# Reading a Minibinder Interface, One Mutant at a Time

Our target today is a nucleotidyltransferase substrate binding protein from a Bacillota bacterium, and our binder is a small helical protein of 82 residues.

The target sequence: MDRLTERLQSAKRALTNLDEALTIEIPSALERDATIKRFELAFEAAWKAVKEYLWVHEGLDLASPKSVIRSCREIGLLSEEQTVTVLRMTDDRNLAVHTYNDALAEEIYSRIREHAILLNHWLKAIYRYF

The starting binder: GYERFLNMSDEEIEAAMRAAESMSKEELYRNEKEVREVVRYYRRRGDMARFARVRDLHRAYWRRLFALSGLGGSDEDLAAAA

Folding the sequences together gives this model.
Amino acid sequence: MDRLTERLQSAKRALTNLDEALTIEIPSALERDATIKRFELAFEAAWKAVKEYLWVHEGLDLASPKSVIRSCREIGLLSEEQTVTVLRMTDDRNLAVHTYNDALAEEIYSRIREHAILLNHWLKAIYRYF
Amino acid sequence: GYERFLNMSDEEIEAAMRAAESMSKEELYRNEKEVREVVRYYRRRGDMARFARVRDLHRAYWRRLFALSGLGGSDEDLAAAA
């Protein structure tokens, strides 16, 4: 019934939690792994909020993160450059789910601050569309 | 039903948008579900003029719902989420 509001609230909470983790300048391995997990959760919450937005306001019923991202470019919520970057972020989220070693975790972590900025801008675009 | 949102004049749209400011959450959810179907109807049929007018009303209902839910359309709310 109120799924869009629920998903936007969840995305806001997940992004706040991620941003808090990113205030740690030199994280321990535990803190790094927690930050990567918070990125996974924030990405999931964000793309599902955008999916529901597109369903409610555009009538678009989309099944995957990449289809949602491409539709955002088509309707003007994302620039072409932003779209490419969010598509690459999707690959990092998929990689993060399967991360089993410190070297890979460090590589993913090195991009998370940029990802967090972009996720926040993506949700911001929904509100500016009003 | 949704019939009351079909073929609204510009004046009726503006009045409905003003009325949205005093609606409860429950009224807003009921009205947006009906308006949503009209938005989809005009989009499917290619009536872009009527689509755009009813879409504006739909956005006003959701702008109000966001405000009542602690979600904003302001830069301050978005900055706080960052």
């Amino acid at each position: 019934m109120d799924r869009l509001t629920e998903r936007l609230q969840s995305a806001k909470r997940a992004l706040t939690n991620l941003d808090e983790a990113l205030t740690i300048e030199i994280p321990s391995a535990l803190e790094r792994d927690a930050t990567i997990k918070r990125f996974e959760l924030a990405f999931e919450a964000a793309w599902k909020a955008v999916k529901e937005y597109l369903w409610v306001h555009e009538g678009l019923d989309l099944a995957s993160p990449k289809s949602v991202i491409r539709s955002c470019r088509e309707i003007g919520l994302l620039s072409e450059e932003q779209t490419v970057t969010v598509l690459r972020m999707t690959d990092d989220r998929n990689l993060a789910v399967h991360t089993y070693n410190d070297a890979l975790a460090e590589e993913i972590y090195s991009r998370i601050r940029e990802h967090a900025i972009l996720l926040n801008h993506w949700l911001k675009a929904i509100y500016r569309y009003f | 039903g949704y019939e009351r949102f079909l073929n609204m004049s510009d004046e009726e749209i503006e009045a409905a948008m003003r009325a949205a400011e005093s609606m409860s959450k429950e009224e807003l959810y009921r009205n947006e579900k009906e308006v949503r179907e009209v938005v989809r109807y005009y989009r499917r049929r290619g009536d872009m003029a009527r689509f755009a007018r009813v879409r504006d009303l739909h956005r006003a209902y959701w702008r109000r719902l966001f405000a009542l839910s602690g979600l904003g359309g302001s830069d301050e709310d978005l900055a706080a989420a960052a």

The site brings together three stretches of the target: the first helix, with Leu4, Thr5, Leu8, Gln9 and Lys12; the end of a later helix, with Trp55, Val56, His57 and Glu58; and the C-terminal tail, with Tyr127, Tyr129 and Phe130. It is a greasy surface with polar and charged edges. The binder meets it mostly with helices 2 and 3, helped by the loop after helix 3.

Everything here, structures and binding outcomes alike, is computed; nothing has been measured. Each mutant is compared with the template, meaning the best design so far.

## Trial 1: Arg36Gln

With Arg36Gln, the binder is predicted to hold the target less firmly. Position 36 is on binder helix 2, where the arginine lies against the target's Val56. For glutamine, the model finds no placement it can trust. A likely reason is length: glutamine is shorter, and it also gives up the positive charge. The template keeps Arg36.

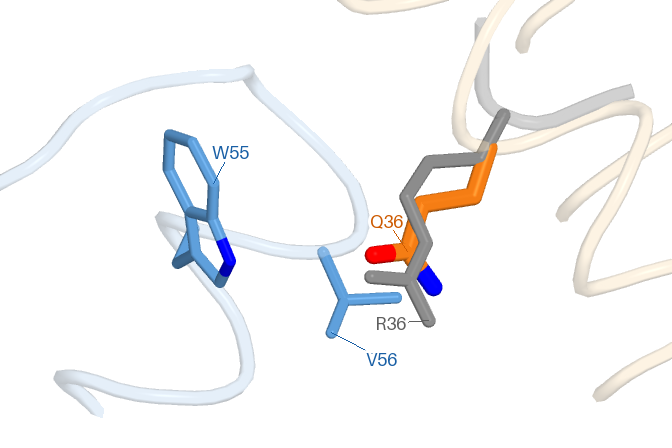
Arg36Gln in close-up, with the old side chain gray, the new one orange, and target residues Trp55 and Val56 blue. These views use one predicted model apiece and draw its polar contacts as dashes; the text counts only contacts that most of the models share.

## Trial 2: Gly70Asn + Leu71Ile + Ala82Ser

The Gly70Asn + Leu71Ile + Ala82Ser variant is predicted to be a far weaker binder than the template. In the loop after helix 3, Gly70 uses its own backbone to hydrogen-bond the target's Lys12, while Leu71 nestles among Thr5, Leu8, Gln9 and Tyr127. Ala82, at the chain's end, only grazes Asp19 and Asn120. None of the three replacements settles into a reliable position. Isoleucine is as greasy as leucine but shaped differently, which may matter in a close fit. The three substitutions arrive together, so the blame stays shared, and the template is unchanged.

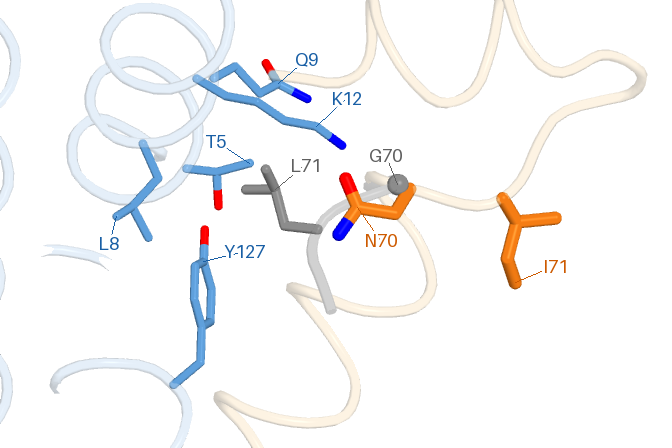
Leu71Ile and Gly70Asn, laid onto the earlier design's pose, with target residues Thr5, Leu8, Gln9, Lys12 and Tyr127.

## Trial 3: Arg40Ile

What Arg40Ile produces, where the target is concerned, is weaker predicted binding. Arg40 is on helix 2, one turn along from Arg36. Its side chain hydrogen-bonds the backbone of the target's Trp55 and rests against that residue too. Isoleucine has no dependable position in the model. The probable cost is polar: isoleucine's side chain cannot make a hydrogen bond. Arg40 stays in the template.

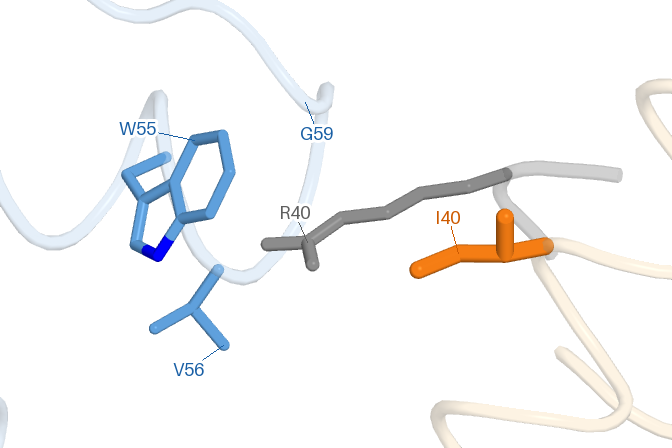
Arg40Ile in close-up, with target residues Trp55, Val56 and Gly59.

## Trial 4: Val39Pro + Arg59Glu + Phe66Tyr

If Val39Pro + Arg59Glu + Phe66Tyr is tested, it should come out far behind the template, according to the prediction. Val39, on helix 2, just brushes the target's His57. On helix 3, Arg59 hydrogen-bonds Tyr129 and lies along Tyr129 and Phe130, while Phe66 fills a greasy patch made by Leu4, Leu8, Tyr127 and Phe130. The model places none of the new side chains with assurance. Proline inside a helix is a plausible culprit, since it tends to break helices, but nothing here separates it from the other two. The template does not move.

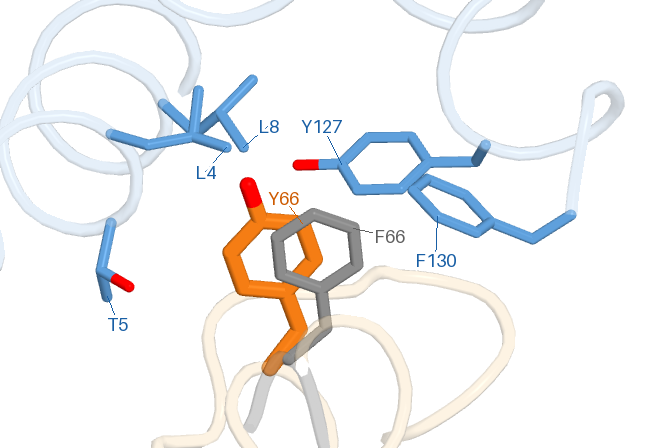
Phe66Tyr, laid onto the earlier design's pose, with target residues Leu4, Thr5, Leu8, Tyr127 and Phe130.

## Trial 5: Arg43Ser

Arg43Ser in the binder, when compared with the template, produces looser predicted binding. Arg43 is further along helix 2 and has a charged partner: it forms a salt bridge with the target's Glu58, and its side chain also hydrogen-bonds that residue's backbone. The serine has no trustworthy position. Serine is short and uncharged, so it presumably cannot replace the salt bridge. We keep Arg43.

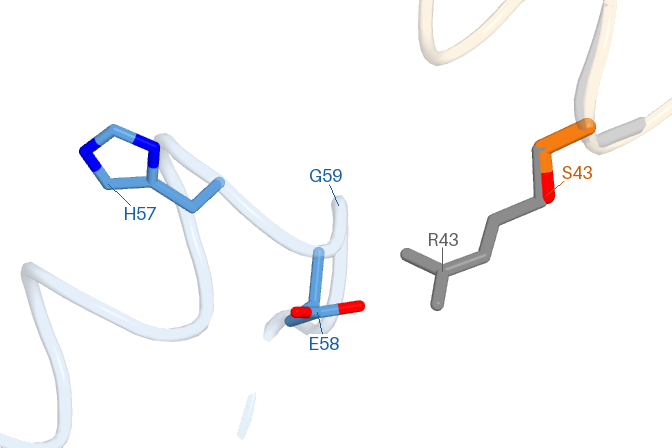
Arg43Ser, laid onto the earlier design's pose, with target residues His57, Glu58 and Gly59.

## Trial 6: Lys33Arg

The Lys33Arg variant's predicted affinity for the target is maintained, near enough. Lys33, on helix 2, has no lasting contact with the target in this template. The arginine that replaces it only skims Met1 and Asp2. One positive charge takes the place of another, which fits a result this flat. With nothing gained, the template keeps its lysine.

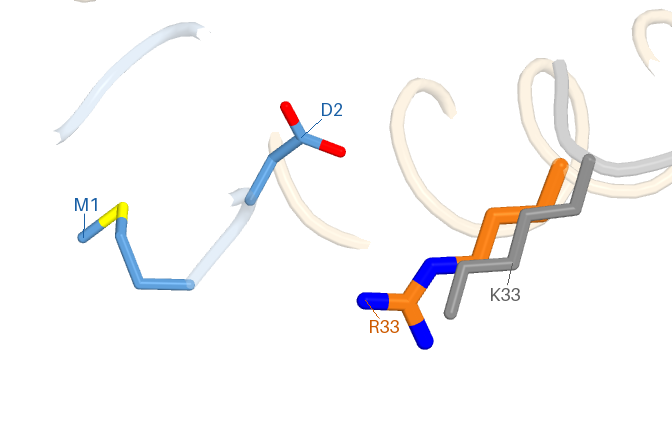
Lys33Arg in close-up, with target residues Met1 and Asp2.

## Trial 7: Val39Ile + Asp56Ala + Asp75Ser

With Val39Ile + Asp56Ala + Asp75Ser, the binder is predicted to hold the target far more firmly. On helix 2, Val39 merely brushed His57; Ile39 now rests on both His57 and Glu58. Position 56, on helix 3, touches nothing on the target before or after. Asp75, on helix 4, had a faint contact with Lys124 and Arg128, and Ser75 has none.

The binder also shifts in its pose. Arg43 now reaches Gly59, Phe51 meets Glu58 and Arg55 meets His57, while Trp62 leaves His57, Leu71 leaves Leu8, and Ser69 loses a backbone hydrogen bond to Gln9. Isoleucine is slightly larger than valine, which may explain its fuller contact, but the gain belongs to the trio. All three substitutions carry forward into the new template.

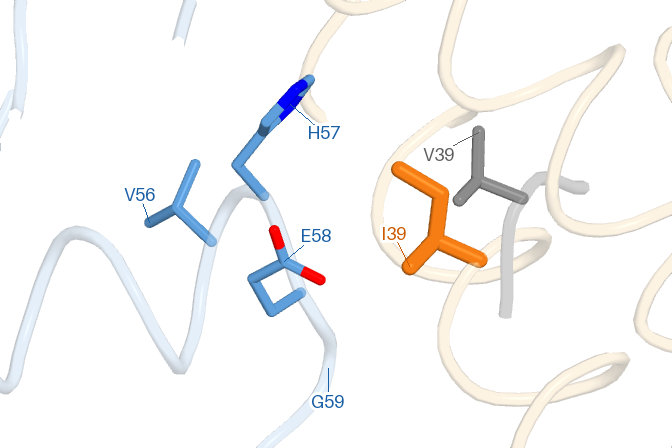
Val39Ile in close-up, with target residues Val56, His57, Glu58 and Gly59.

## Trial 8: Lys33Gln + Arg63Gln + Phe66His

The Lys33Gln + Arg63Gln + Phe66His variant is predicted to be a far weaker binder than the template. Lys33 lightly touches the target's Asp2. On helix 3, the Arg63 side chain hydrogen-bonds the backbone of Phe130, and Phe66 sits against Leu8, Tyr127 and Phe130. The model commits to no position for any replacement. Histidine is more polar than phenylalanine, a likely handicap on a greasy patch, though two positive charges vanish in the same mutant. The template stands.

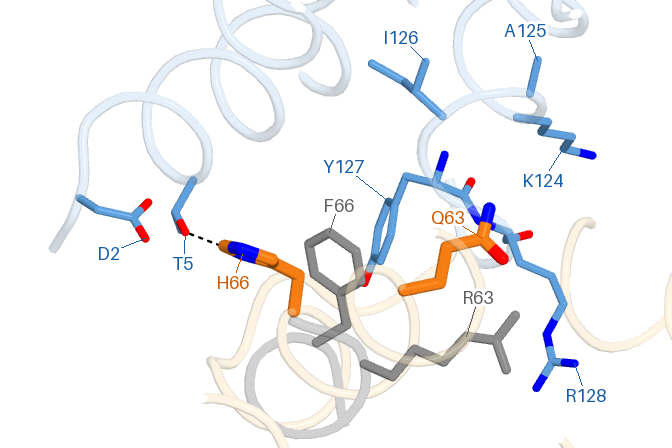
Phe66His and Arg63Gln in close-up, with target residues Asp2, Thr5, Lys124, Ala125, Ile126, Tyr127 and Arg128.

## Trial 9: His58Phe + Arg59Glu + Leu78Asn

What His58Phe + Arg59Glu + Leu78Asn produces, where the target is concerned, is far weaker predicted binding. In the template, His58 on helix 3 lies against Val56 and His57 and hydrogen-bonds His57. Its neighbor Arg59 covers Phe130, and Leu78 on helix 4 skims Tyr127. In the mutant the binder lands in a different pose altogether: Phe58 just grazes Arg73, and the other two new residues touch nothing. Swapping positive Arg59 for negative glutamate may contribute, but the three effects cannot be untangled. Nothing is carried forward.

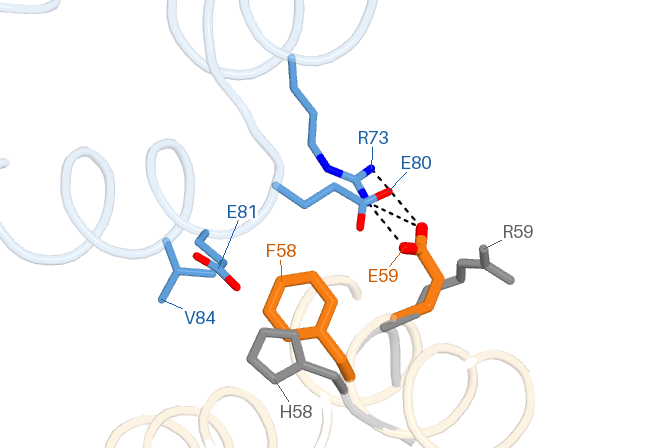
His58Phe and Arg59Glu, with the old binder laid onto the new pose, and target residues Arg73, Glu80, Glu81 and Val84.

## Trial 10: Tyr29Ala + Arg40Gln + Gly73Asp

If Tyr29Ala + Arg40Gln + Gly73Asp is tested, the prediction is that it should come out far behind the template. Tyr29, at the start of helix 2's contact surface, covers Asp2 and hydrogen-bonds Thr5. Arg40 still holds the backbone of Trp55, and Gly73, in the loop, has no steady partner. All three new residues are left without a clear placement. Alanine has neither the ring nor the hydroxyl of tyrosine, so losing the Tyr29 contacts probably hurts; how much is Arg40's share is unknown. The template remains.

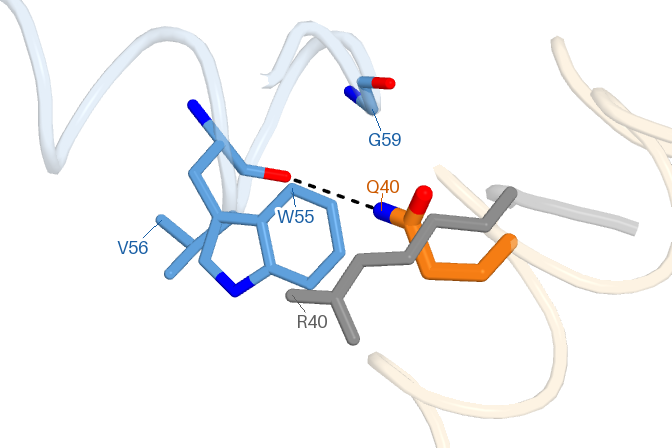
Arg40Gln in close-up, with target residues Trp55, Val56 and Gly59.

## Trial 11: Ser69Glu

Ser69Glu in the binder, when compared with the template, produces far tighter predicted binding. Position 69 is near the end of helix 3, and in this template its serine makes no steady contact. Glu69 now lies against the target's Thr5, and nearby Leu71 regains Leu8. The simplest inference is reach: glutamate's longer side chain gets to a residue that serine misses. This substitution stands alone, so the gain is its own. Glu69 joins the template.

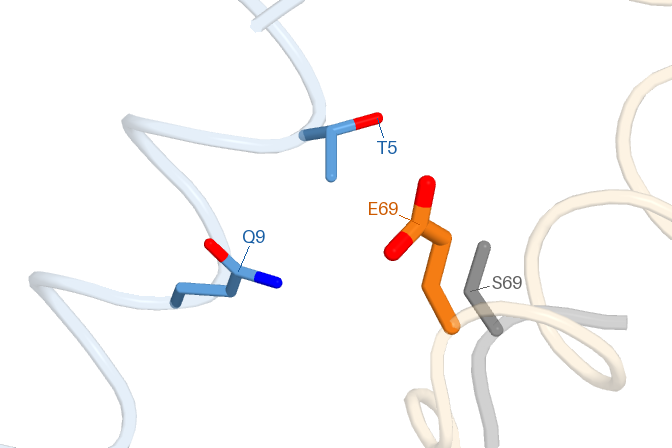
Ser69Glu in close-up, with target residues Thr5 and Gln9.

## Trial 12: Phe66Ile

The Phe66Ile variant's predicted affinity for the target falls sharply. Phe66 has been resting on Leu8, Tyr127 and Phe130; Ile66 gives up all three and meets Met1 instead. The binder shifts, and Tyr29 loses both Asp2 and Thr5. Isoleucine is greasy too, so greasiness alone seems not to be enough. The larger aromatic ring probably matters. Phe66 stays.

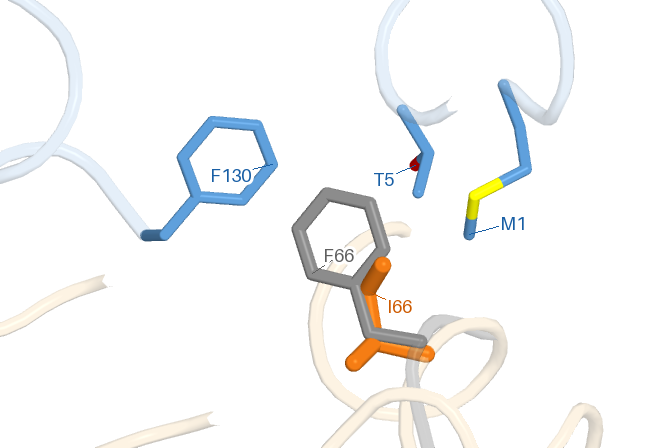
Phe66Ile, with the old binder laid onto the new pose, and target residues Met1, Thr5 and Phe130.

## Trial 13: Glu69Ser + Gly72Asp + Ser75Asp

With Glu69Ser + Gly72Asp + Ser75Asp, the binder is predicted to hold the target far less firmly. Glu69 gives up its contact with Thr5, Gly72 in the loop had only a glancing touch on Tyr127, and Ser75 had nothing. No new side chain finds a convincing position. Returning position 69 to serine undoes the previous gain, which could account for much of the loss; what the two aspartates add is unclear. The template holds.

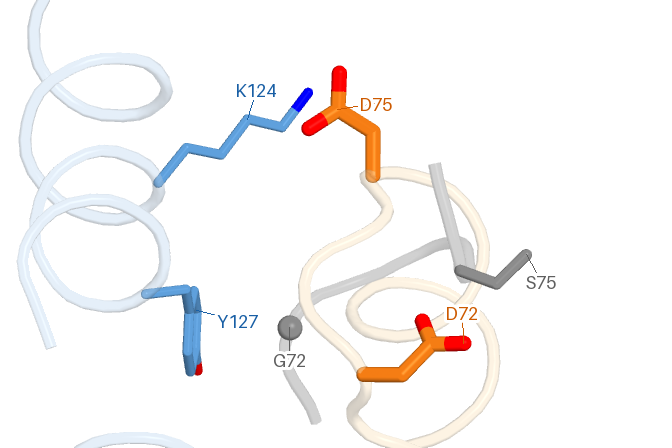
Ser75Asp and Gly72Asp, laid onto the earlier design's pose, with target residues Lys124 and Tyr127.

## Trial 14: Arg40Leu + Arg43Gln + Ala81Ser

The Arg40Leu + Arg43Gln + Ala81Ser variant is predicted to be a far weaker binder than the template. Arg40 has been holding Trp55 and Gly59, and Arg43 has been holding Glu58, Gly59 and Leu60. Their replacements touch nothing, and Ala81 never did. The pose shifts: Arg36 loses a salt bridge with Asp2, and Ile39 leaves His57 and Glu58, while Trp62 picks up His57. Losing two positive charges near Glu58 is the likely problem, shared between the two positions. Both arginines stay.

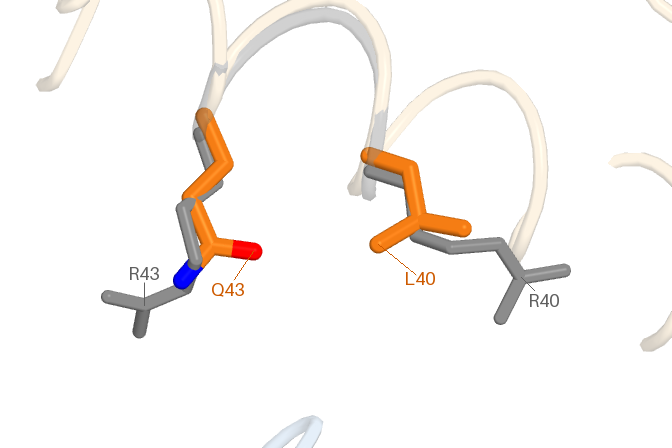
Arg43Gln and Arg40Leu, with the old binder laid onto the new pose; no target residue is close enough to be drawn.

## Trial 15: Arg36Leu

What Arg36Leu produces, where the target is concerned, is far weaker predicted binding. Arg36 now does two jobs, pairing its charge with Asp2 and lying against Val56. The leucine has no position the model can vouch for. Leucine could suit Val56, but it cannot form a salt bridge, and that is probably what costs it. Arg36 remains in the template.

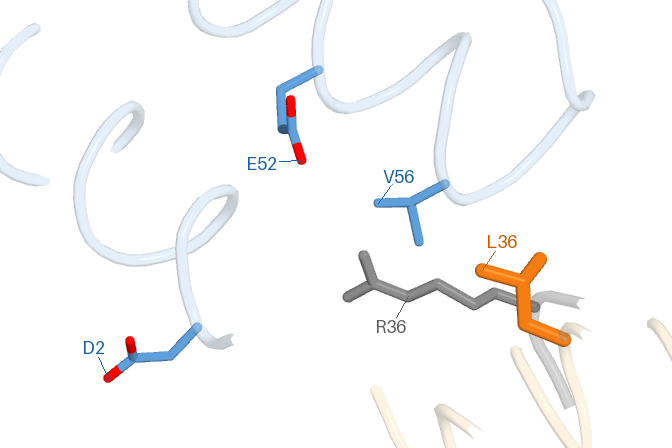
Arg36Leu in close-up, with target residues Asp2, Glu52 and Val56.

## Trial 16: Glu32Asp + Phe51Tyr + Leu71Ala

If Glu32Asp + Phe51Tyr + Leu71Ala is tested, it should come out far behind the template, as the model sees it. Glu32 sits awkwardly near Asp2, negative beside negative, and aspartate keeps that charge. Phe51 rests on Glu58, and Leu71 fills the space between Thr5, Leu8, Gln9 and Tyr127. The new side chains all lack a firm placement. Alanine is much smaller than leucine and probably leaves that space underfilled, though the mutant does not isolate it. The template is unchanged.

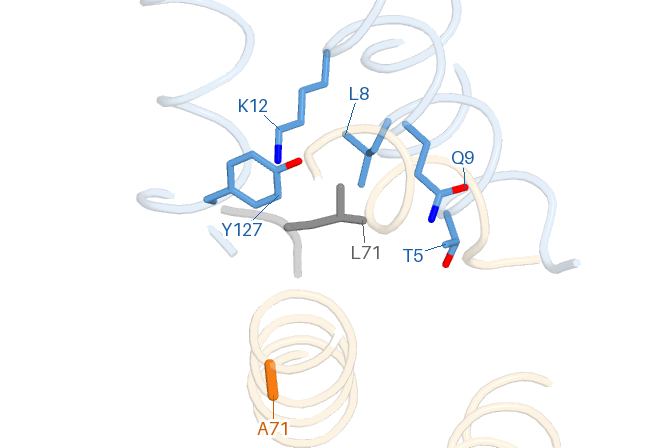
Leu71Ala, laid onto the earlier design's pose, with target residues Thr5, Leu8, Gln9, Lys12 and Tyr127.

## Trial 17: Arg36Gly + Arg59Ile + Phe66Trp

Arg36Gly + Arg59Ile + Phe66Trp in the binder, when compared with the template, produces far looser predicted binding. Trp66 keeps Leu8, Tyr127 and Phe130 and even adds a hydrogen bond to Thr5. Gly36, however, touches nothing, and Ile59 swaps its hold on Phe130 for a graze of His57 and Tyr129. As the pose shifts, Arg55 and His58 gain hydrogen bonds, while Tyr29 loses its bond to Thr5, Lys33 its salt bridge with Asp2, and Ile39 its contact with His57. The lost arginine charges are the likelier cause, but tryptophan is not cleared. None of the three is kept.

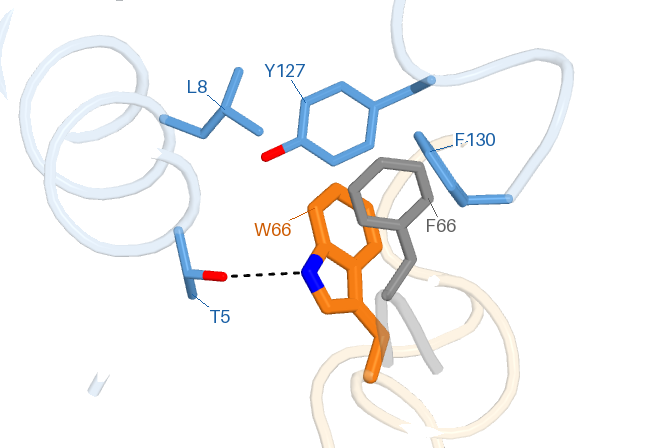
Phe66Trp in close-up, with target residues Thr5, Leu8, Tyr127 and Phe130.

## Trial 18: Arg55Met + Trp62Tyr + Glu69Ser

The Arg55Met + Trp62Tyr + Glu69Ser variant's predicted affinity for the target drops steeply. On helix 3, Arg55 hydrogen-bonds His57 and forms a salt bridge with Glu58, while Trp62 spans Asp2, Leu4, Val56 and Phe130. Glu69 rests on Thr5. The replacements all go without a credible position. Methionine carries no charge to offer Glu58, and position 69 again returns to serine, so the loss has several possible sources. The template stays as it was.

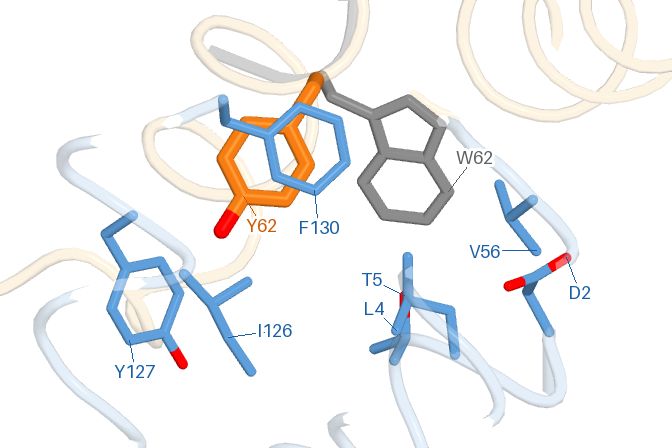
Trp62Tyr, laid onto the earlier design's pose, with target residues Asp2, Leu4, Thr5, Val56, Ile126, Tyr127 and Phe130.

## The best design

The best design overall is the template set by Ser69Glu. It carries Val39Ile, Asp56Ala, Asp75Ser and Ser69Glu, and it is predicted to bind far better than the starting binder.

The final binder: GYERFLNMSDEEIEAAMRAAESMSKEELYRNEKEVREVIRYYRRRGDMARFARVRALHRAYWRRLFALEGLGGSSEDLAAAA

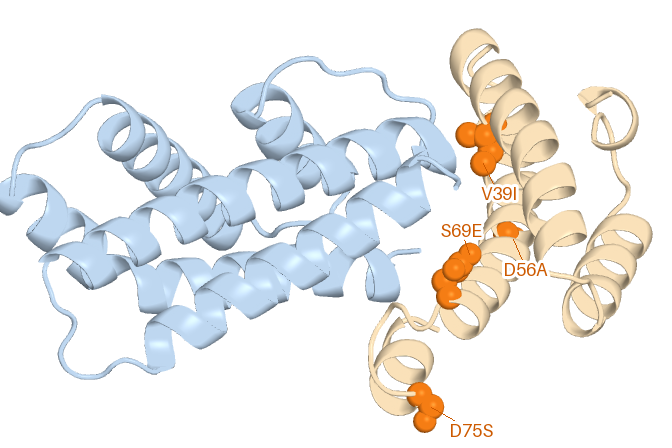
The whole final complex, with the target pale blue, the binder pale orange, and the side chains that differ from the start shown as orange spheres.

## What this target wants from a binder

The predictions favor a row of arginines on binder helix 2. Position 36 faces Asp2 and Val56, position 40 holds the backbone of Trp55, and position 43 pairs with Glu58. Each loses ground when a single uncharged residue replaces it, and the combined mutants agree. Position 33 seems content with either positive residue, at least in the starting design.

At the greasy patch of Leu8, Tyr127 and Phe130, they favor phenylalanine at position 66. Isoleucine fails there by itself; tyrosine, histidine and tryptophan appear only in losing combinations, so their own effects remain open. Position 69 favors glutamate, long enough to reach Thr5, over serine.

Other preferences are more tentative. Isoleucine at 39 comes with two other substitutions in a strong gain. Tyr29, Arg55, Arg59, Trp62 and Leu71 all make sensible contacts, but are replaced only in groups. The same doubt covers the loop glycines, though Gly70's backbone bond to Lys12 is a reason for care.

What to avoid, then, is trimming the helix 2 arginines to uncharged side chains, or giving up the aromatic ring at 66. Proline within helix 2 and glutamate at 59 also look risky, on less certain evidence.